Biochemist: The target is a lysozyme inhibitor LprI family protein from Acinetobacter.
Target sequence: MKNILLILLGLLSSFSAYAQCQTGNVYTDIACYEKKLKEDKQELNKIYNGFYASLDEEGKTTLNESQKAWIVYREKECNGLMAYFAPESQGGGPYLMTLSCTVTKTAERIKELKGYLE
Starting minibinder: DLFDLSDLEFPTLMALDMLSPPQRRFVEELVELAENMSEEEVEEILREKGFSEDEVKAIMKYILAKLKERQ

Predicted structure:
Amino acid sequence: MKNILLILLGLLSSFSAYAQCQTGNVYTDIACYEKKLKEDKQELNKIYNGFYASLDEEGKTTLNESQKAWIVYREKECNGLMAYFAPESQGGGPYLMTLSCTVTKTAERIKELKGYLE
Amino acid sequence: DLFDLSDLEFPTLMALDMLSPPQRRFVEELVELAENMSEEEVEEILREKGFSEDEVKAIMKYILAKLKERQ
Repeated sequence: MKNILLILLGLLSSFSAYAQCQTGNVYTDIACYEKKLKEDKQELNKIYNGFYASLDEEGKTTLNESQKAWIVYREKECNGLMAYFAPESQGGGPYLMTLSCTVTKTAERIKELKGYLE
Repeated sequence: DLFDLSDLEFPTLMALDMLSPPQRRFVEELVELAENMSEEEVEEILREKGFSEDEVKAIMKYILAKLKERQ
């Protein structure tokens, strides 16, 4: 009645895809996200180039335009709009916010492009 | 930011997007100094920092575009 129910409730608060970078230490989390972003940008570039190579000329043009617009959007959103509303504080907190935004958007774009290929 | 939305060609924009966040900050700081430097001086700083030749080319296109925007 019983310790099993309490254990199961604790497990329902379990890990997200970003749990390993959310340690509670700002500078540890920044380093974790910077590594993740490097890996994700390399993965995105690989997926993009493979997708590009599979398309005819019209498809290539459309993909290029979509990807250029997405890069611009990500920068304006994460390093523009979100940065504008980030708390003005010393330390790494505001950067952690904009960095995690960039990581999230990049991971989402990987999934989007993979969706065209599946 | 590094990806100010001037009409950079897509290959240049993509190469710039591959830079790490510390590399981006270094490039943005260099833009501020570049008004008082020759192109050759800027390129040498980039090479000493460890950027590849392809990275140097993309970064120089960005820096020149940023400087032109300020005129």
Every structure and binding effect we discuss is a computed prediction, not a measurement, and may be mistaken. The first candidate changes the starting design by one mutation, Asp17Gln, in the binder's first helix. How does it compare?

Structural biologist: It is a poorer predicted binder than the starting design, which stays the running best. The mutation swaps a negative side chain for a neutral, polar one of similar size. Neither version gives a binding pose the model is sure of, so there are no dependable contacts to explain the drop.

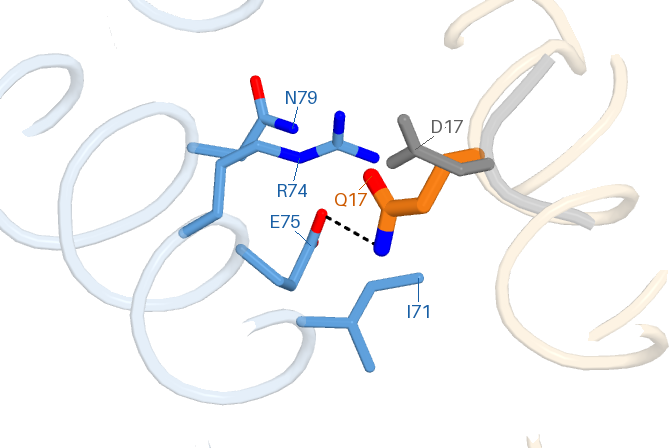
Close-up of Asp17Gln with the old binder laid onto the new pose: old side chain gray, new one orange, and target residues Ile71, Arg74, Glu75 and Asn79 blue. These views use one predicted model apiece and draw its polar contacts as dashes; the text goes by what most predictions agree on, which may be fewer bonds.

Biochemist: Next, on the same starting design, Leu13Val, also in helix 1. What does trimming that side chain do?

Structural biologist: Predicted binding is improved, and Val13 is carried forward in the new running best. The starting design had no trustworthy pose, but this candidate does, with Val13 packed against the target's Lys68 and Ile71. A compact hydrophobic side chain plausibly suits Ile71 and the carbon chain of Lys68, though we can't compare it with Leu13's contacts.

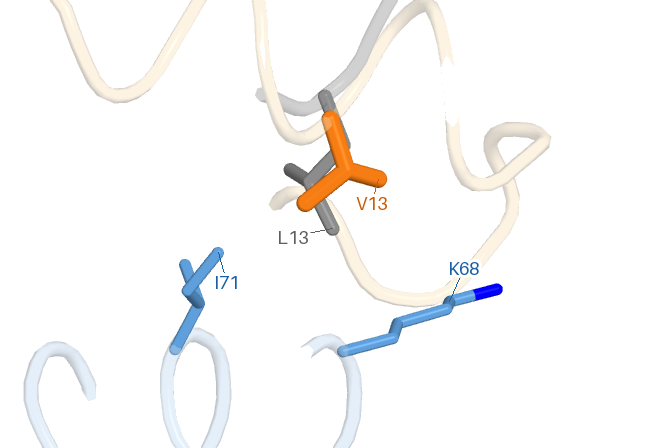
Close-up of Leu13Val, with target residues Lys68 and Ile71.

Biochemist: With Val13 in place, the next candidate makes Leu5Lys, in the loop before helix 1. How does a charge fare there?

Structural biologist: It underperforms the running best by a wide margin in silico, so Leu5 stays. Leu5 only grazes the target's Lys68, Ile71 and Val72, and with Lys5 the model no longer finds a reliable pose. A likely reason is that a positive charge is a poor match for two hydrophobic residues and another lysine.

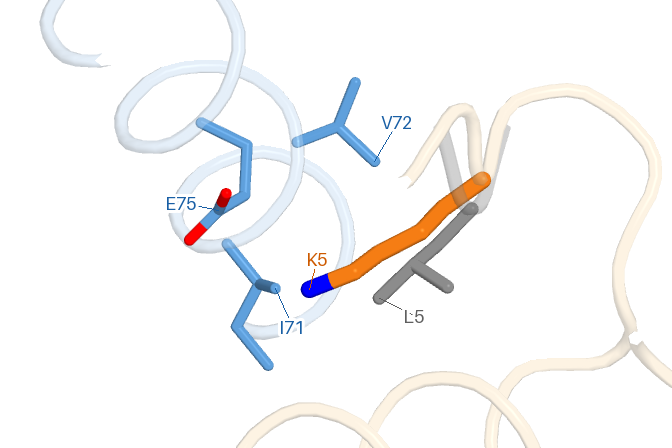
Close-up of Leu5Lys, the variant laid onto the earlier design's pose, with target residues Ile71, Val72 and Glu75.

Biochemist: Leu8Val is in the same loop, and it keeps the side chain hydrophobic. What happens?

Structural biologist: Predicted affinity decreases sharply, and Leu8 is kept. In the running best, residue 8 touches the target through its backbone, which hydrogen-bonds to Lys68. That contact can't be relied on in the variant, whose pose is uncertain. Since the side chain itself makes no listed contact, the interface doesn't tell us why losing one carbon matters so much.

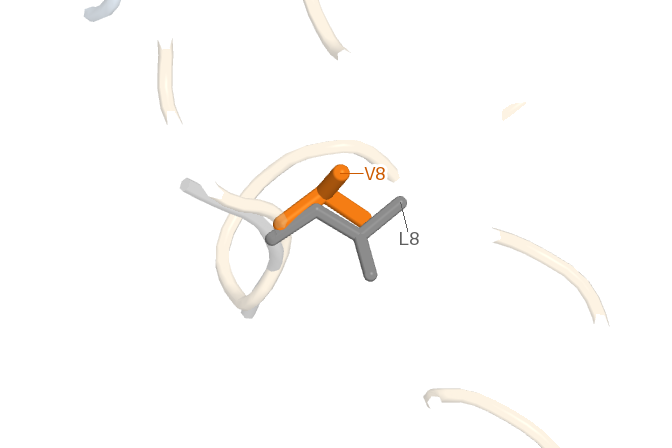
Close-up of Leu8Val, with no target residue close enough to be drawn.

Biochemist: Back to position 17, now that there is a pose to look at. The candidate is Asp17Gly. What was Asp17 doing, and does glycine manage without it?

Structural biologist: Glycine is expected to be a much weaker binder, so Asp17 remains. Asp17 forms a salt bridge with the target's Arg74, packs on Ile71, and hydrogen-bonds to Lys41 through its backbone. It also sits near Glu75, a like charge. Glycine has no side chain to pair with Arg74, which probably contributes to the loss of a confident pose.

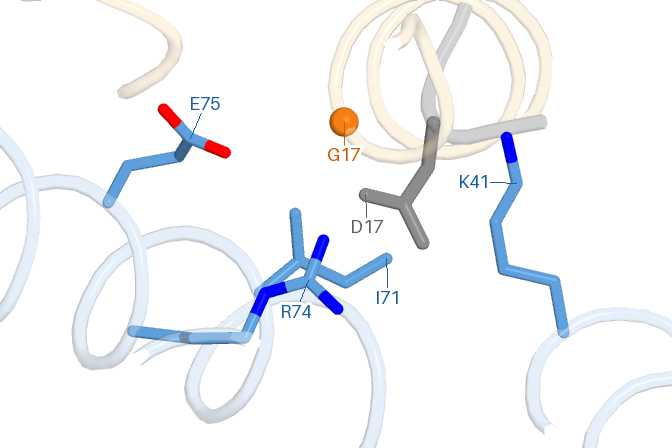
Close-up of Asp17Gly, with target residues Lys41, Ile71, Arg74 and Glu75.

Biochemist: The next candidate combines three mutations: Leu2Tyr and Ser6Arg in the loop, and Asp17Lys in helix 1. How does the set do?

Structural biologist: As a set, it is a far poorer predicted binder, and none of the three is kept. Before the change, Leu2 packs on the target's Glu75 and Asn79, Ser6 offers a backbone hydrogen bond to Lys68, and Asp17 pairs with Arg74. Afterwards no pose is dependable. Lys17 would place a positive charge near Lys41 and Arg74, a plausible source of repulsion, but the three effects can't be separated here.

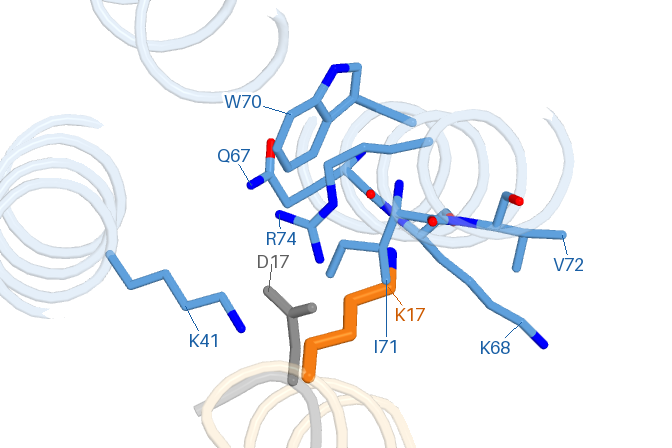
Close-up of Asp17Lys, the variant laid onto the earlier design's pose, with target residues Lys41, Gln67, Lys68, Trp70, Ile71, Val72 and Arg74.

Biochemist: Leu2Tyr returns, this time with Arg24Gln in helix 2 and Ala65Leu in helix 4. What does this trio do?

Structural biologist: It outperforms the running best by a large margin in silico, and all three mutations are carried forward. Tyr2 hydrogen-bonds to the target's Lys76 and packs on Lys76 and Asn79. Arg24 had a salt bridge with Glu75 but lay near the like charges of Lys41 and Arg74; Gln24 only skims Lys41 and Glu75. Residue 65 has no steady contact either way. Tyrosine's mix of aromatic ring and polar hydroxyl seems to suit Lys76, yet the gain belongs to the trio, not to any one member.

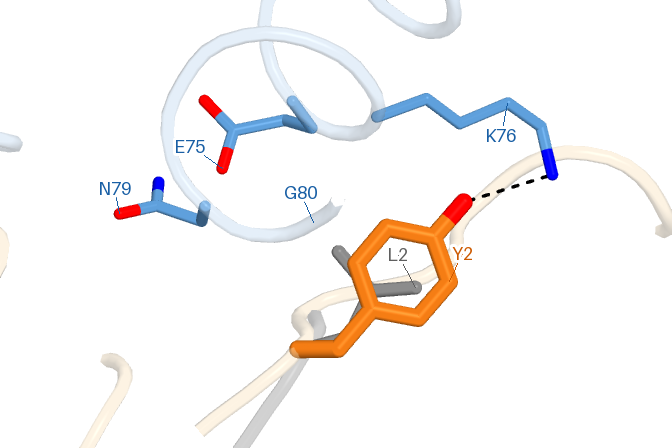
Close-up of Leu2Tyr, with target residues Glu75, Lys76, Asn79 and Gly80.

Biochemist: From that new running best, a candidate makes Tyr2Lys and Ser6Glu in the loop, plus Met14Ile in helix 1. And the result?

Structural biologist: Predicted binding is greatly reduced, and the running best stands. Tyr2 loses its place against Lys76 and Asn79, Ser6 its backbone bond to Lys68 and its packing on Val72, and Met14 its packing on Tyr48, because the pose as a whole becomes unreliable. Lys2 would put like charge beside the target's Lys76, one possible reason, but the mutations weren't tested apart.

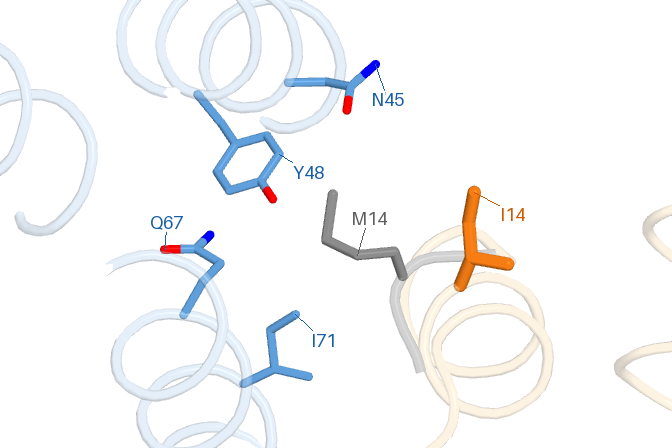
Close-up of Met14Ile, the variant laid onto the earlier design's pose, with target residues Asn45, Tyr48, Gln67 and Ile71.

Biochemist: Now a pair: Pro22Glu, in helix 2, with Leu65Ala, which puts the original alanine back in helix 4. Does the pair hold up?

Structural biologist: No, it is expected to be a much weaker binder, so Pro22 and Leu65 both stay. Pro22 packs on the target's Glu34, and a glutamate there would probably be repelled by that matching negative charge. Leu65 touches nothing steadily, so any part it plays would have to be indirect. Again, the pair doesn't show which change does the harm.

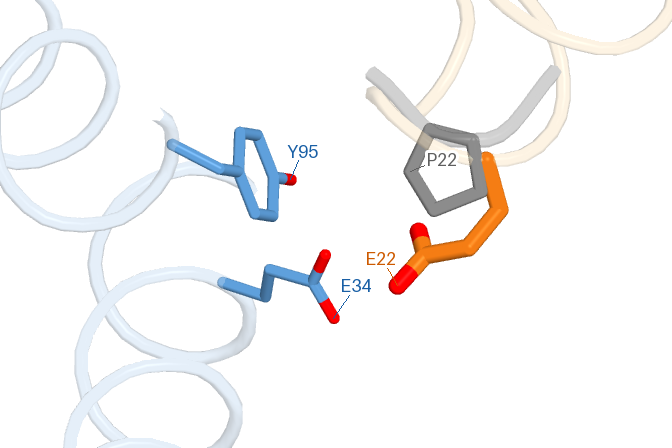
Close-up of Pro22Glu, the variant laid onto the earlier design's pose, with target residues Glu34 and Tyr95.

Biochemist: Phe10Tyr, in helix 1, adds just a hydroxyl to an aromatic ring. Does it help?

Structural biologist: Predicted affinity decreases, and Phe10 is retained. This one is surprising, because the contacts look richer. Phe10 packs on the target's Tyr48, Asn64, Gln67 and Lys68; Tyr10 keeps all of that and adds a hydrogen bond to Tyr48, while the binder's Asp17 gains a salt bridge with Lys41. The contacts don't explain the drop. One possibility is the cost of burying a polar hydroxyl.

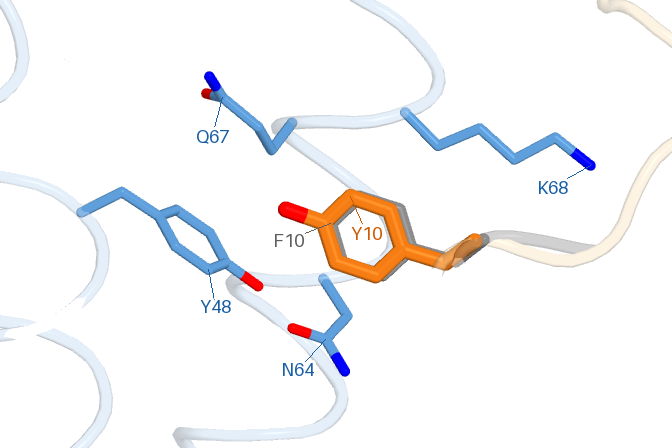
Close-up of Phe10Tyr, with target residues Tyr48, Asn64, Gln67 and Lys68.

Biochemist: Next come three changes along helix 1: Phe10Trp, Asp17Tyr and Met18Lys. How do they fare together?

Structural biologist: The combination underperforms badly in silico, and the running best is unchanged. It replaces Phe10 in its aromatic and polar surroundings, Asp17 with its salt bridge to Arg74, and Met18, which packs on the target's Lys41. No trustworthy pose remains. Lys18 facing Lys41 is an unfavorable pairing of like charges, but the blame can't be divided among the three.

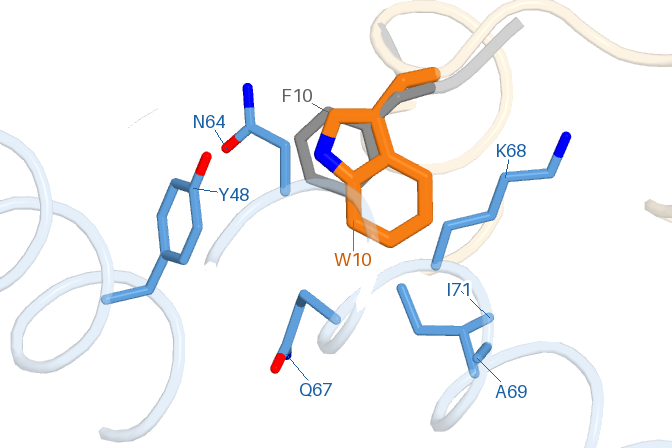
Close-up of Phe10Trp, the variant laid onto the earlier design's pose, with target residues Tyr48, Asn64, Gln67, Lys68, Ala69 and Ile71.

Biochemist: Glu44Arg reverses a charge in helix 3, away from the interface. Does the model register it?

Structural biologist: Yes, it is a better predicted binder, and Arg44 joins the running best. Neither Glu44 nor Arg44 makes a steady contact with the target, so the interface offers no explanation. An effect on the binder's own fold is conceivable, but nothing here shows it.

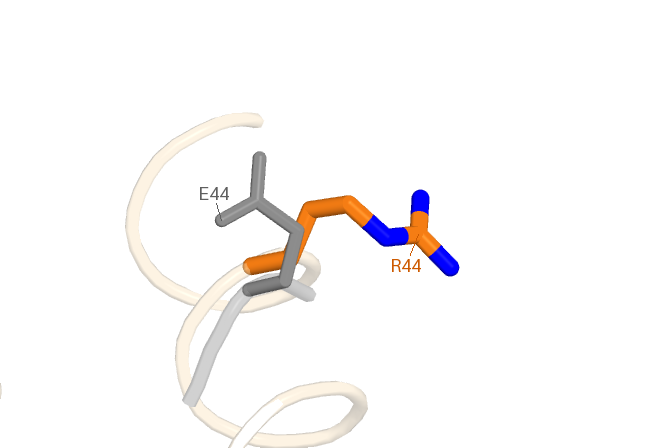
Close-up of Glu44Arg, with no target residue close enough to be drawn.

Biochemist: Position 5 comes up again, as Leu5Pro, together with Glu28Val in helix 2. What changes?

Structural biologist: Predicted binding is improved, and both mutations are carried forward. Pro5 still makes only light contact with Lys68, Ile71 and Val72, and now reaches Glu75 too. The binder's Phe3 gains packing on Glu75, while Tyr2 loses its hydrogen bond to Lys76. Residue 28 has no steady contact before or after. Proline may help by stiffening the loop, though the gain can't be assigned to either mutation alone.

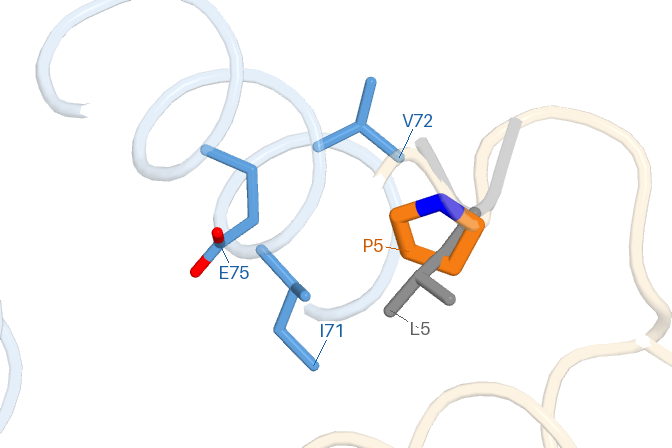
Close-up of Leu5Pro, with target residues Ile71, Val72 and Glu75.

Biochemist: Phe10Asn tests position 10 by itself, without an aromatic ring. What is the outcome?

Structural biologist: It is a far poorer predicted binder, and Phe10 stays. The packing on Tyr48, Asn64, Gln67 and Lys68 gives way to an uncertain pose. Asparagine is small and polar, so it probably can't replace the broad hydrophobic surface of the phenylalanine ring.

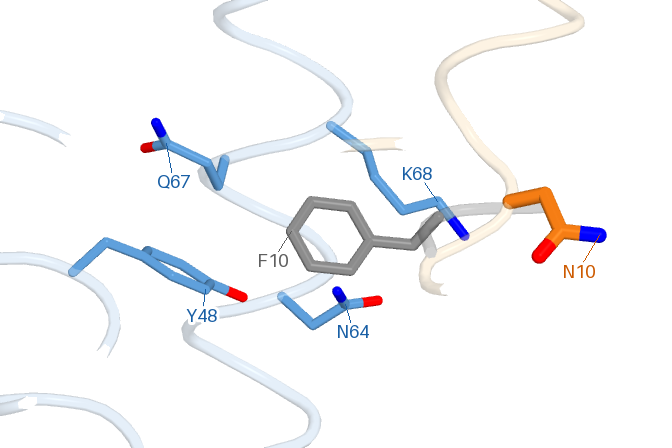
Close-up of Phe10Asn, with target residues Tyr48, Asn64, Gln67 and Lys68.

Biochemist: Pro21Phe puts a large aromatic side chain at helix 2. Does the extra size pay off?

Structural biologist: Predicted binding is essentially unchanged, so the mutation isn't adopted. Pro21 packs on the target's Leu37 and Tyr95. Phe21 keeps both and adds Asn79, Thr98, Leu99 and Thr102, while the binder's Arg25 packs on Tyr95. More contact brings no predicted gain; perhaps ordering a larger side chain offsets it.

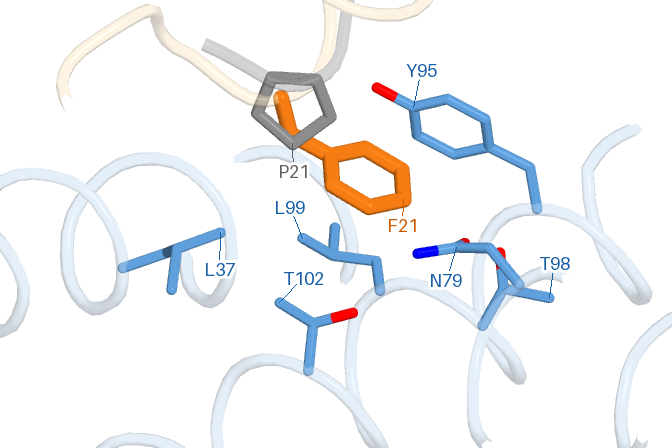
Close-up of Pro21Phe, with target residues Leu37, Asn79, Tyr95, Thr98, Leu99 and Thr102.

Biochemist: Another candidate changes three loop residues at once: Phe3Asn, Asp4Ser and Ser6Val. How does the loop tolerate that?

Structural biologist: Poorly: predicted affinity falls steeply, and the running best is kept. Phe3 packs on the target's Glu75, Asp4 forms a salt bridge with Lys76, and Ser6 contributes its backbone bond to Lys68 and packing on Val72. None of these survives in a confident pose. Ser4 has no charge to pair with Lys76, a likely part of the loss, but the mutations weren't separated.

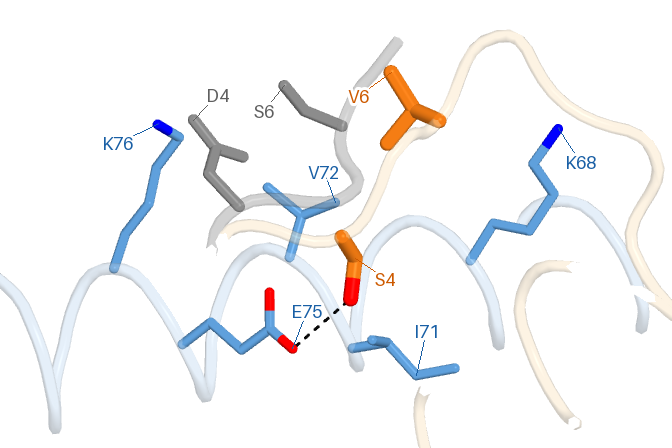
Close-up of Ser6Val and Asp4Ser, with target residues Lys68, Ile71, Val72, Glu75 and Lys76.

Biochemist: So which design is the overall best, and what does it teach about this target?

Structural biologist: It is the running best that took in Leu5Pro and Glu28Val, on top of Leu13Val, Leu2Tyr, Arg24Gln, Ala65Leu and Glu44Arg. It is expected to be a far stronger binder than the starting design.
Final design: DYFDPSDLEFPTVMALDMLSPPQQRFVVELVELAENMSEEEVERILREKGFSEDEVKAIMKYILLKLKERQ

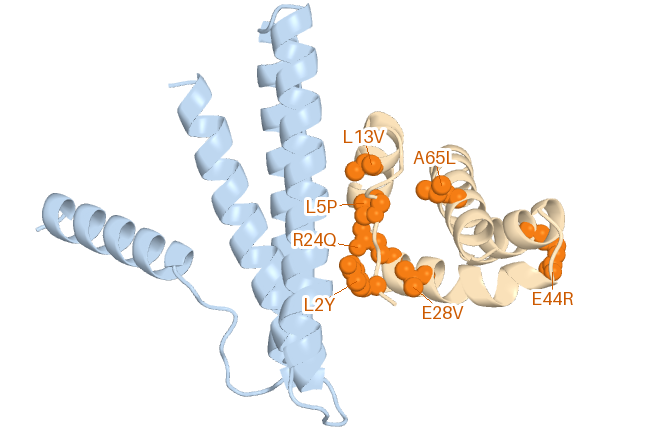
The whole final complex, target pale blue and binder pale orange, with the side chains that differ from the start as orange spheres.

Biochemist: What do the predictions favor in a binder for this target?

Structural biologist: They favor a loop and first helix that meet a target surface rich in positive charge, with hydrophobic patches between. At position 10, phenylalanine is the clearest need: tyrosine is worse and asparagine far worse, each tested alone. Position 17 favors aspartate, near Lys41 and Arg74; glycine alone is much worse. Position 13 favors compact valine against Lys68 and Ile71, and position 8 favors leucine, for reasons the contacts don't show.

In the loop, tyrosine at 2, phenylalanine at 3, aspartate at 4 and serine at 6 all sit in the best interface, but their replacements were tested only in groups, so their individual worth is less certain. Position 5 disfavors lysine and accepts proline. Met14 and Met18 pack on Tyr48 and Lys41, with the same caution about grouped tests. At 21, proline is enough.

What to avoid is mainly new positive charge facing Lys41, Lys68, Arg74 or Lys76, and probably negative charge beside Glu34. Extra contacts alone are no guide either: Phe10Tyr and Pro21Phe both add them without any predicted gain.